# Fitting a minibinder to a helix-turn-helix domain

A methionine lies in the middle of a hydrophobic patch on the helix-turn-helix domain-containing protein of Aquabacterium sp. A7-Y. A 73-residue minibinder is modelled with its first and third helices across this patch.

Target, possibly one domain of the protein: MDVVEAFGEVLRAERLQRQLTQGDLALRAGLHLQHISKIERGDSGPTLVTVFALADALELSVPALMELVVRKISSGRRASRDK

Starting binder: SNSSESLKALMKWMKEIVEYQAKKSPDPEADVLIKMLEAGEEDEEGEDDEEKFLAIAQAAIEWLKKKEAERKA

Structure prediction before any mutation:
């Protein structure tokens, strides 16, 4: 799984878990709605500044967000972590 | 699926994040991490290197968590 795709999937999952719309997330992060949509679809990779803004909007630390992305990449290769 | 390019992008991202945090508080440990991340970013070889690169990314994550805890304390 591509890192851009993994980030988008993590972003969408964490947003939905918090019951936020893409518009809600965009407002919190100070980003445009279309930018959020592109990132979630894997059409655009976030910049460093955008990563920090999204983490803050989700109330996650940057390392916590990045750990989710790393796990998504690893599990895309059928990692056997089912305990 | 082009996992080599994905891993290089991950190394680049992690390096940039670590560099950003290290500017706020210089730390010799960050210098080691940055060099390891740079090596992974430039490495063009090896499915065996995937586990190494993920381990380096995880080490960088743990360093970032440590620095976050130190700054909030």

Every structure here, and every gain, loss or tie, comes from computation rather than measurement. Swaps are always in the binder, and each design is built from and compared with the reference, the best design so far.

## Helix 3 and its surroundings

The first design carries I61V/L64I. Binder I61 lies against target P63, M66, E67 and V70, while L64 also meets P63. It ranks far worse than the start, and no reliable bound arrangement emerges. Shortening one side chain and moving the other's branch point may spoil a close fit, though either swap could be responsible.

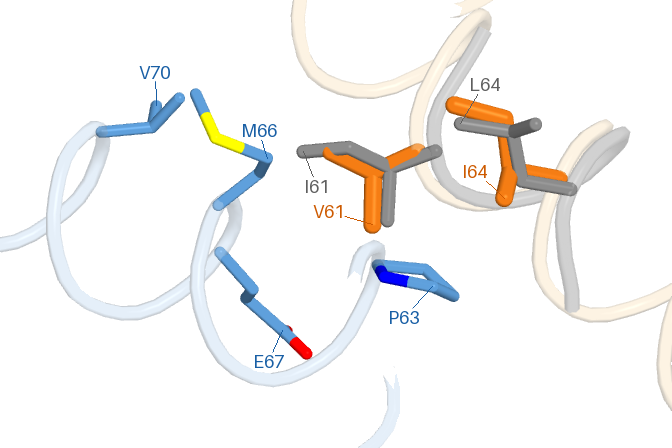
I61V/L64I beside target P63, M66, E67 and V70, with old side chains gray, new ones orange and target residues blue. Here and below, any dashes link polar atoms that lie close in one sampled model; some don't hold up in repeat predictions, and the text doesn't count them.

D48E lengthens a loop residue that has no lasting contact with the target. The ranking is about the same. The glutamate keeps the charge and likewise stays clear of the interface.

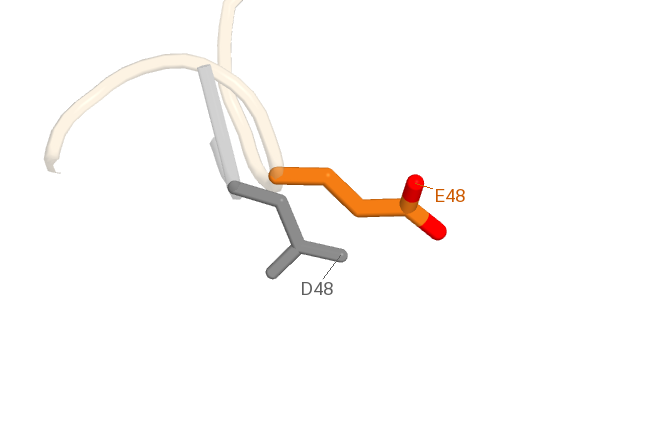
D48E, with no target residue near enough to draw.

A57I enlarges a helix 3 alanine that grazes target V70. This design ranks better and becomes the reference. The isoleucine still only brushes V70, but binder L7 now meets target I73, and binder A9 meets target V3. Binder W13 loses target M66, E50 loses its nonpolar contact with target R77, and Q58 its hydrogen bond to target E67. The extra bulk may help by resettling the helices.

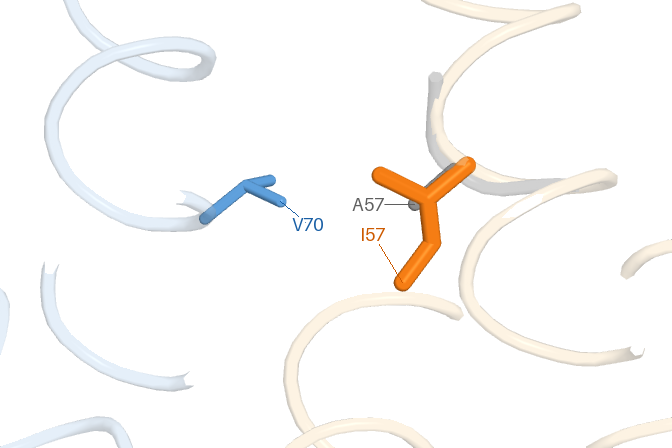
A57I beside target V70.

L7F/E50F replaces the helix 1 leucine against target I73 and the helix 3 glutamate that forms a salt bridge with target R77. The result ranks worse. Binder F7 keeps I73 and F50 lies against target S74 and R77, but the bridge is gone and binder I61 loses target M66. The rings may not repay these losses.

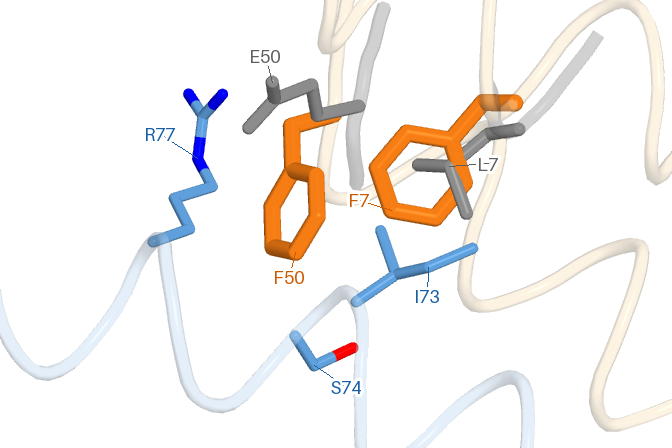
L7F/E50F with target I73, S74 and R77.

K66R alters a helix 3 lysine with no regular partner on the target. It ties with the reference. Arginine preserves the charge and finds no partner either.

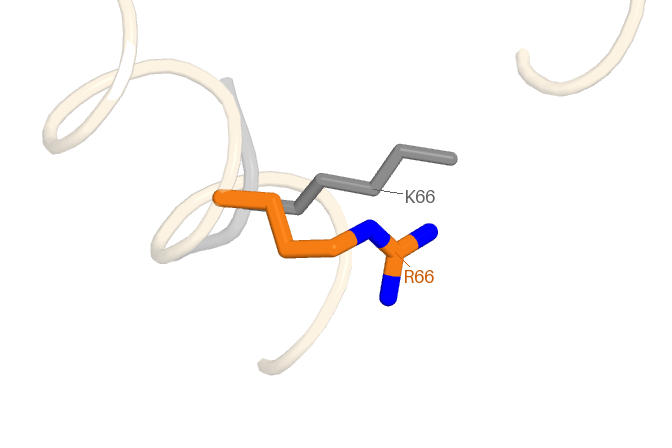
K66R, with no target residue within drawing range.

## Helix 1 and the neighboring contacts

In L10A/L54S, the helix 1 leucine rests on target V3 and V70, and the helix 3 leucine skims target V70 and S74. The pair ranks worse. Binder A10 hardly reaches target V3 and I73, while S54 hydrogen-bonds to S74. Binder W13 takes over from I61 at target M66, and I57 closes on V70. Removing so much nonpolar surface probably outweighs these gains.

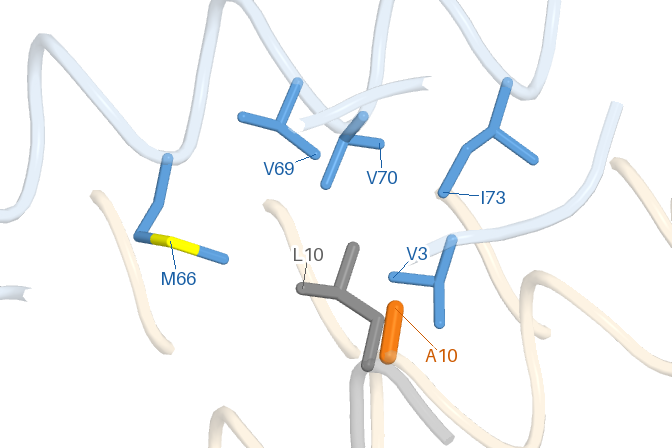
L10A with target V3, M66, V69, V70 and I73.

S6A/Q21V changes two polar residues in helix 1. Binder S6 hydrogen-bonds to the backbone of target M1 and V3 and touches target D2, V3 and I73; binder Q21 grazes target F52. The design ranks better, and both swaps are carried forward. A6 retains D2 and I73 without the hydrogen bonds, V21 still only grazes F52, and binder L10 gains target V69. Alanine's preference for helices or the added nonpolar character may explain the gain, but neither swap is tested alone.

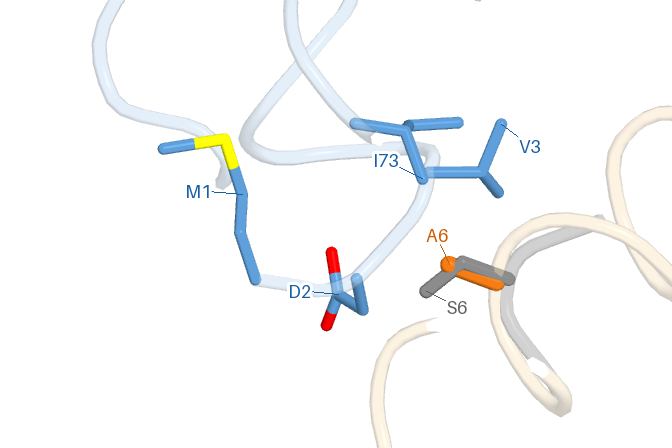
S6A with target M1, D2, V3 and I73.

A6D/E50I replaces that alanine, beside target D2 and I73, and a glutamate that now lacks a consistent contact. It ranks far worse. Binder D6 touches target M1 and hydrogen-bonds to its backbone, but also brings negative charge close to D2. Binder I50 rests on target R77, which forms a salt bridge with binder E51. Meanwhile, binder A9 loses target V3, and L10 loses target V69 and V70. Charge repulsion plausibly pushes helix 1 out of place, though the second swap may contribute.

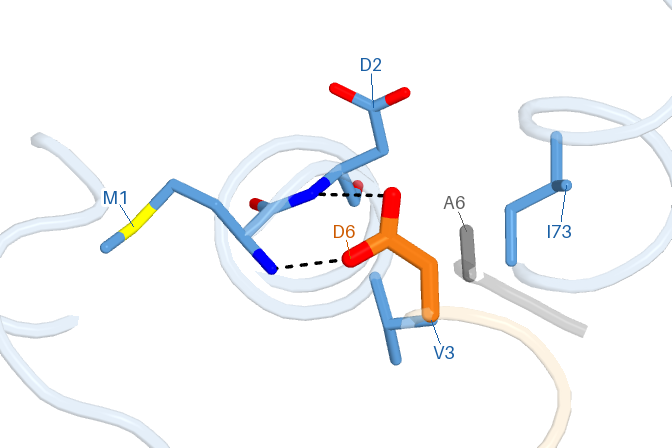
A6D with target M1, D2, V3 and I73.

S3N/I17R changes a serine in slight contact with target I73 and R77, and an isoleucine nestled among target L48, F52, V62 and M66. This design ranks far worse, and its placement on the target is uncertain. The likelier cause is arginine, whose charge would be costly to bury among nonpolar side chains.

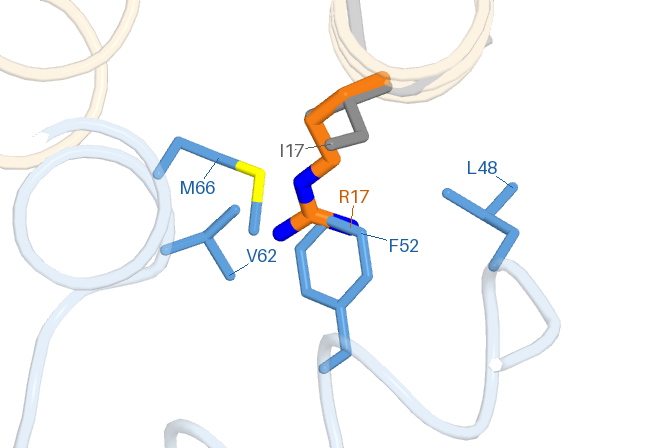
I17R laid onto the earlier design's pose, with target L48, F52, V62 and M66.

## The rim and the hydrophobic center

S3T/L54I takes the same serine, near target I73 and R77, together with the leucine skimming target V70 and S74. The pair ranks better and gives a new reference. Binder T3 lies against R77, while I54 lightly touches V70, S74 and R77. These branched side chains may fit this end of the site more snugly, although their shares cannot be separated.

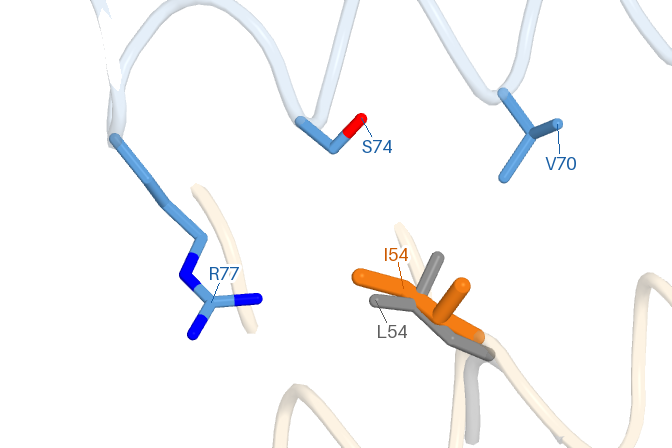
L54I with target V70, S74 and R77.

K52R/K65E alters two helix 3 lysines. Binder K52 has no persistent contact, whereas K65 touches target P63 and forms a salt bridge with target E67. The ranking is essentially unchanged. R52 stays unengaged, and E65 keeps P63 but loses the bridge. That charge pair apparently adds little, perhaps because water competes for it.

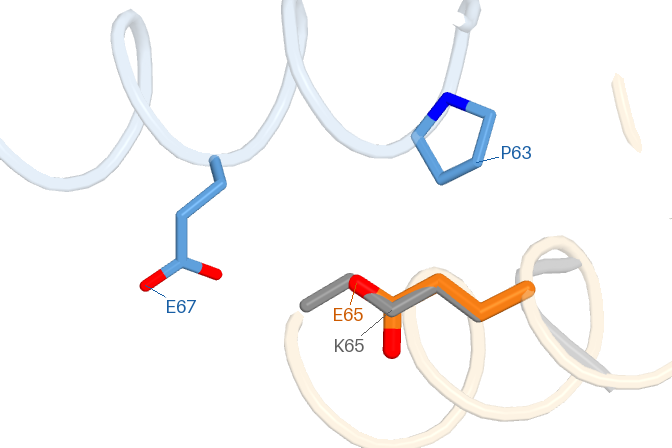
K65E with target P63 and E67.

L10M/M14Q acts on the middle of helix 1, where L10 meets target V3, V69, V70 and I73, and M14 meets target M66. This combination ranks worse. Binder M10 trades V3 for M66 and keeps the rest, while Q14 still touches M66. A more flexible side chain at position 10, or a polar amide on the nonpolar patch, could account for the drop.

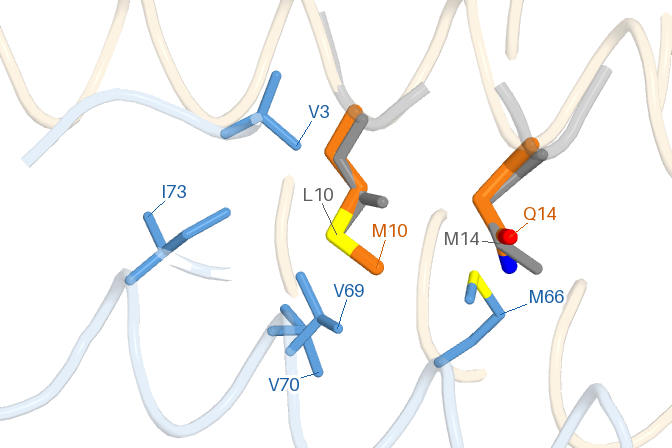
L10M/M14Q with target V3, M66, V69, V70 and I73.

E68D/K72A shortens two residues late in helix 3. Binder E68 brushes target S61 and P63, and K72 has no steady partner. The design ranks level with the reference. D68 keeps the same faint contacts and A72 makes none that last, suggesting both are peripheral.

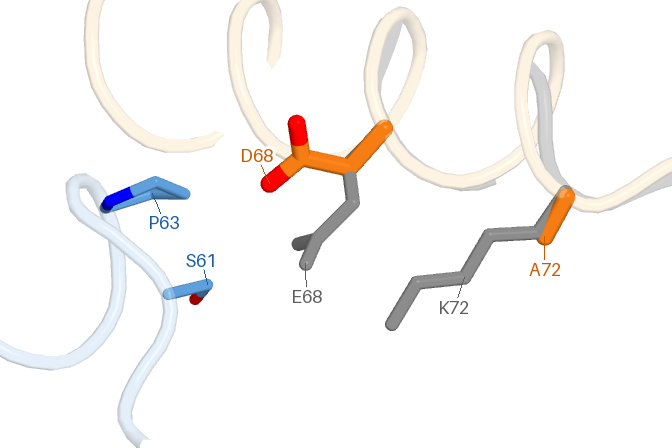
E68D/K72A with target S61 and P63.

A59Q replaces a helix 3 alanine that does not engage the target. There is no real change in rank. Glutamine also stays out of the interface, presumably with room to spare.

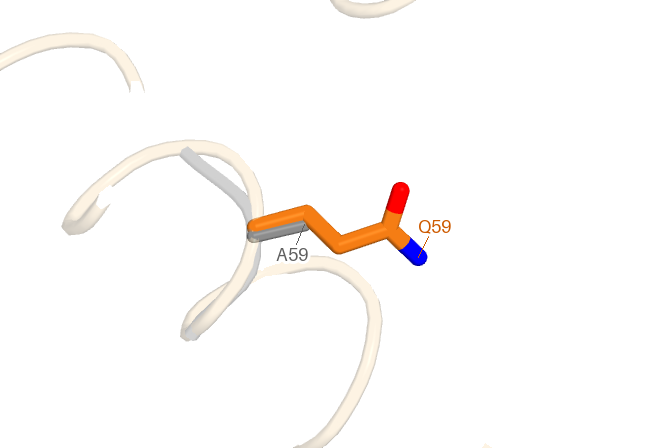
A59Q, with no target residue close enough to show.

I17E alters only the isoleucine among target L48, F52, V62 and M66. It ranks far worse, with no dependable binding geometry. Together with the arginine design, this suggests that the pocket resists charge of either sign.

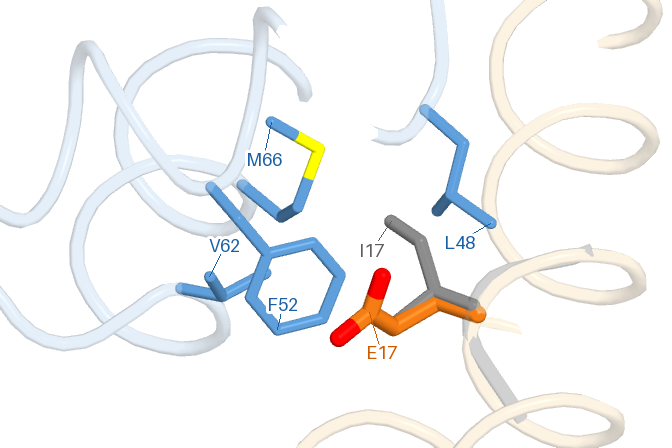
I17E laid onto the earlier design's pose, with target L48, F52, V62 and M66.

M14V/E16Q changes the methionine against target M66 and a helix 1 glutamate at the edge of target L48. The design ranks about the same. Binder V14 retains M66 and Q16 still grazes L48, so a smaller nonpolar residue seems sufficient at position 14.

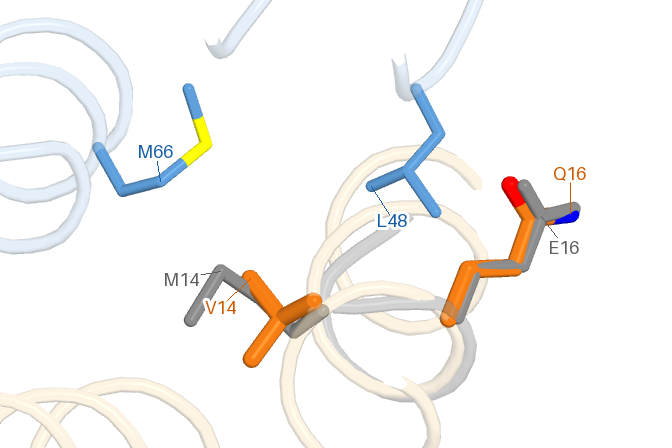
M14V/E16Q with target L48 and M66.

## What this target wants

The best design carries S3T/S6A/Q21V/L54I/A57I. It ranks far better than the start, and its interface is predicted with confidence.

Final binder: SNTSEALKALMKWMKEIVEYVAKKSPDPEADVLIKMLEAGEEDEEGEDDEEKFIAIIQAAIEWLKKKEAERKA

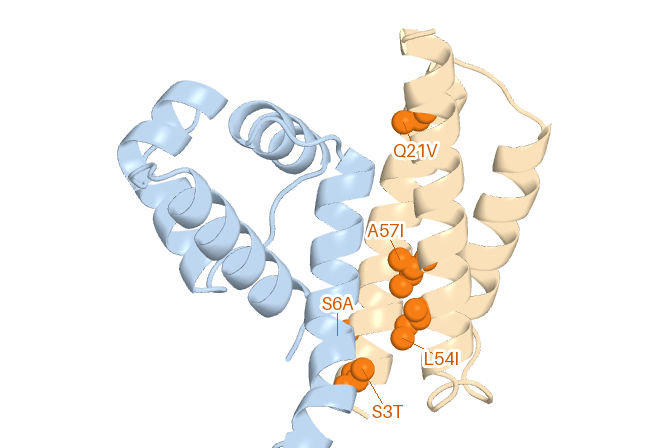
The final complex, with the target pale blue, the binder pale orange and side chains changed from the start as orange spheres.

The predictions favor a continuous nonpolar face on helix 1. Binder I17 fills the pocket of target L48, F52, V62 and M66, and L10 spans target V3, V69, V70 and I73. Position 14 accepts methionine or valine against M66. Binder W13, on target V3, F7 and P46, and Y20, on target L48 and F52, add aromatic contacts, although neither is varied here.

On helix 3, the predictions favor isoleucine at position 57 beside target V70, and retaining I61 and L64 around target P63. At the rim, they favor a small uncharged residue at binder position 6, and the pairing of T3 and I54 near target R77. That arginine also forms salt bridges with binder E50 and E51, while the bridge from binder K65 to target E67 appears dispensable.

The clearest thing to avoid is charge at binder position 17. Paired swaps also caution against an acid beside target D2, replacing or trimming binder L10, making positions 14 or 54 polar, and making position 50 hydrophobic. The swaps tried away from the interface leave the predicted ranking much as it was.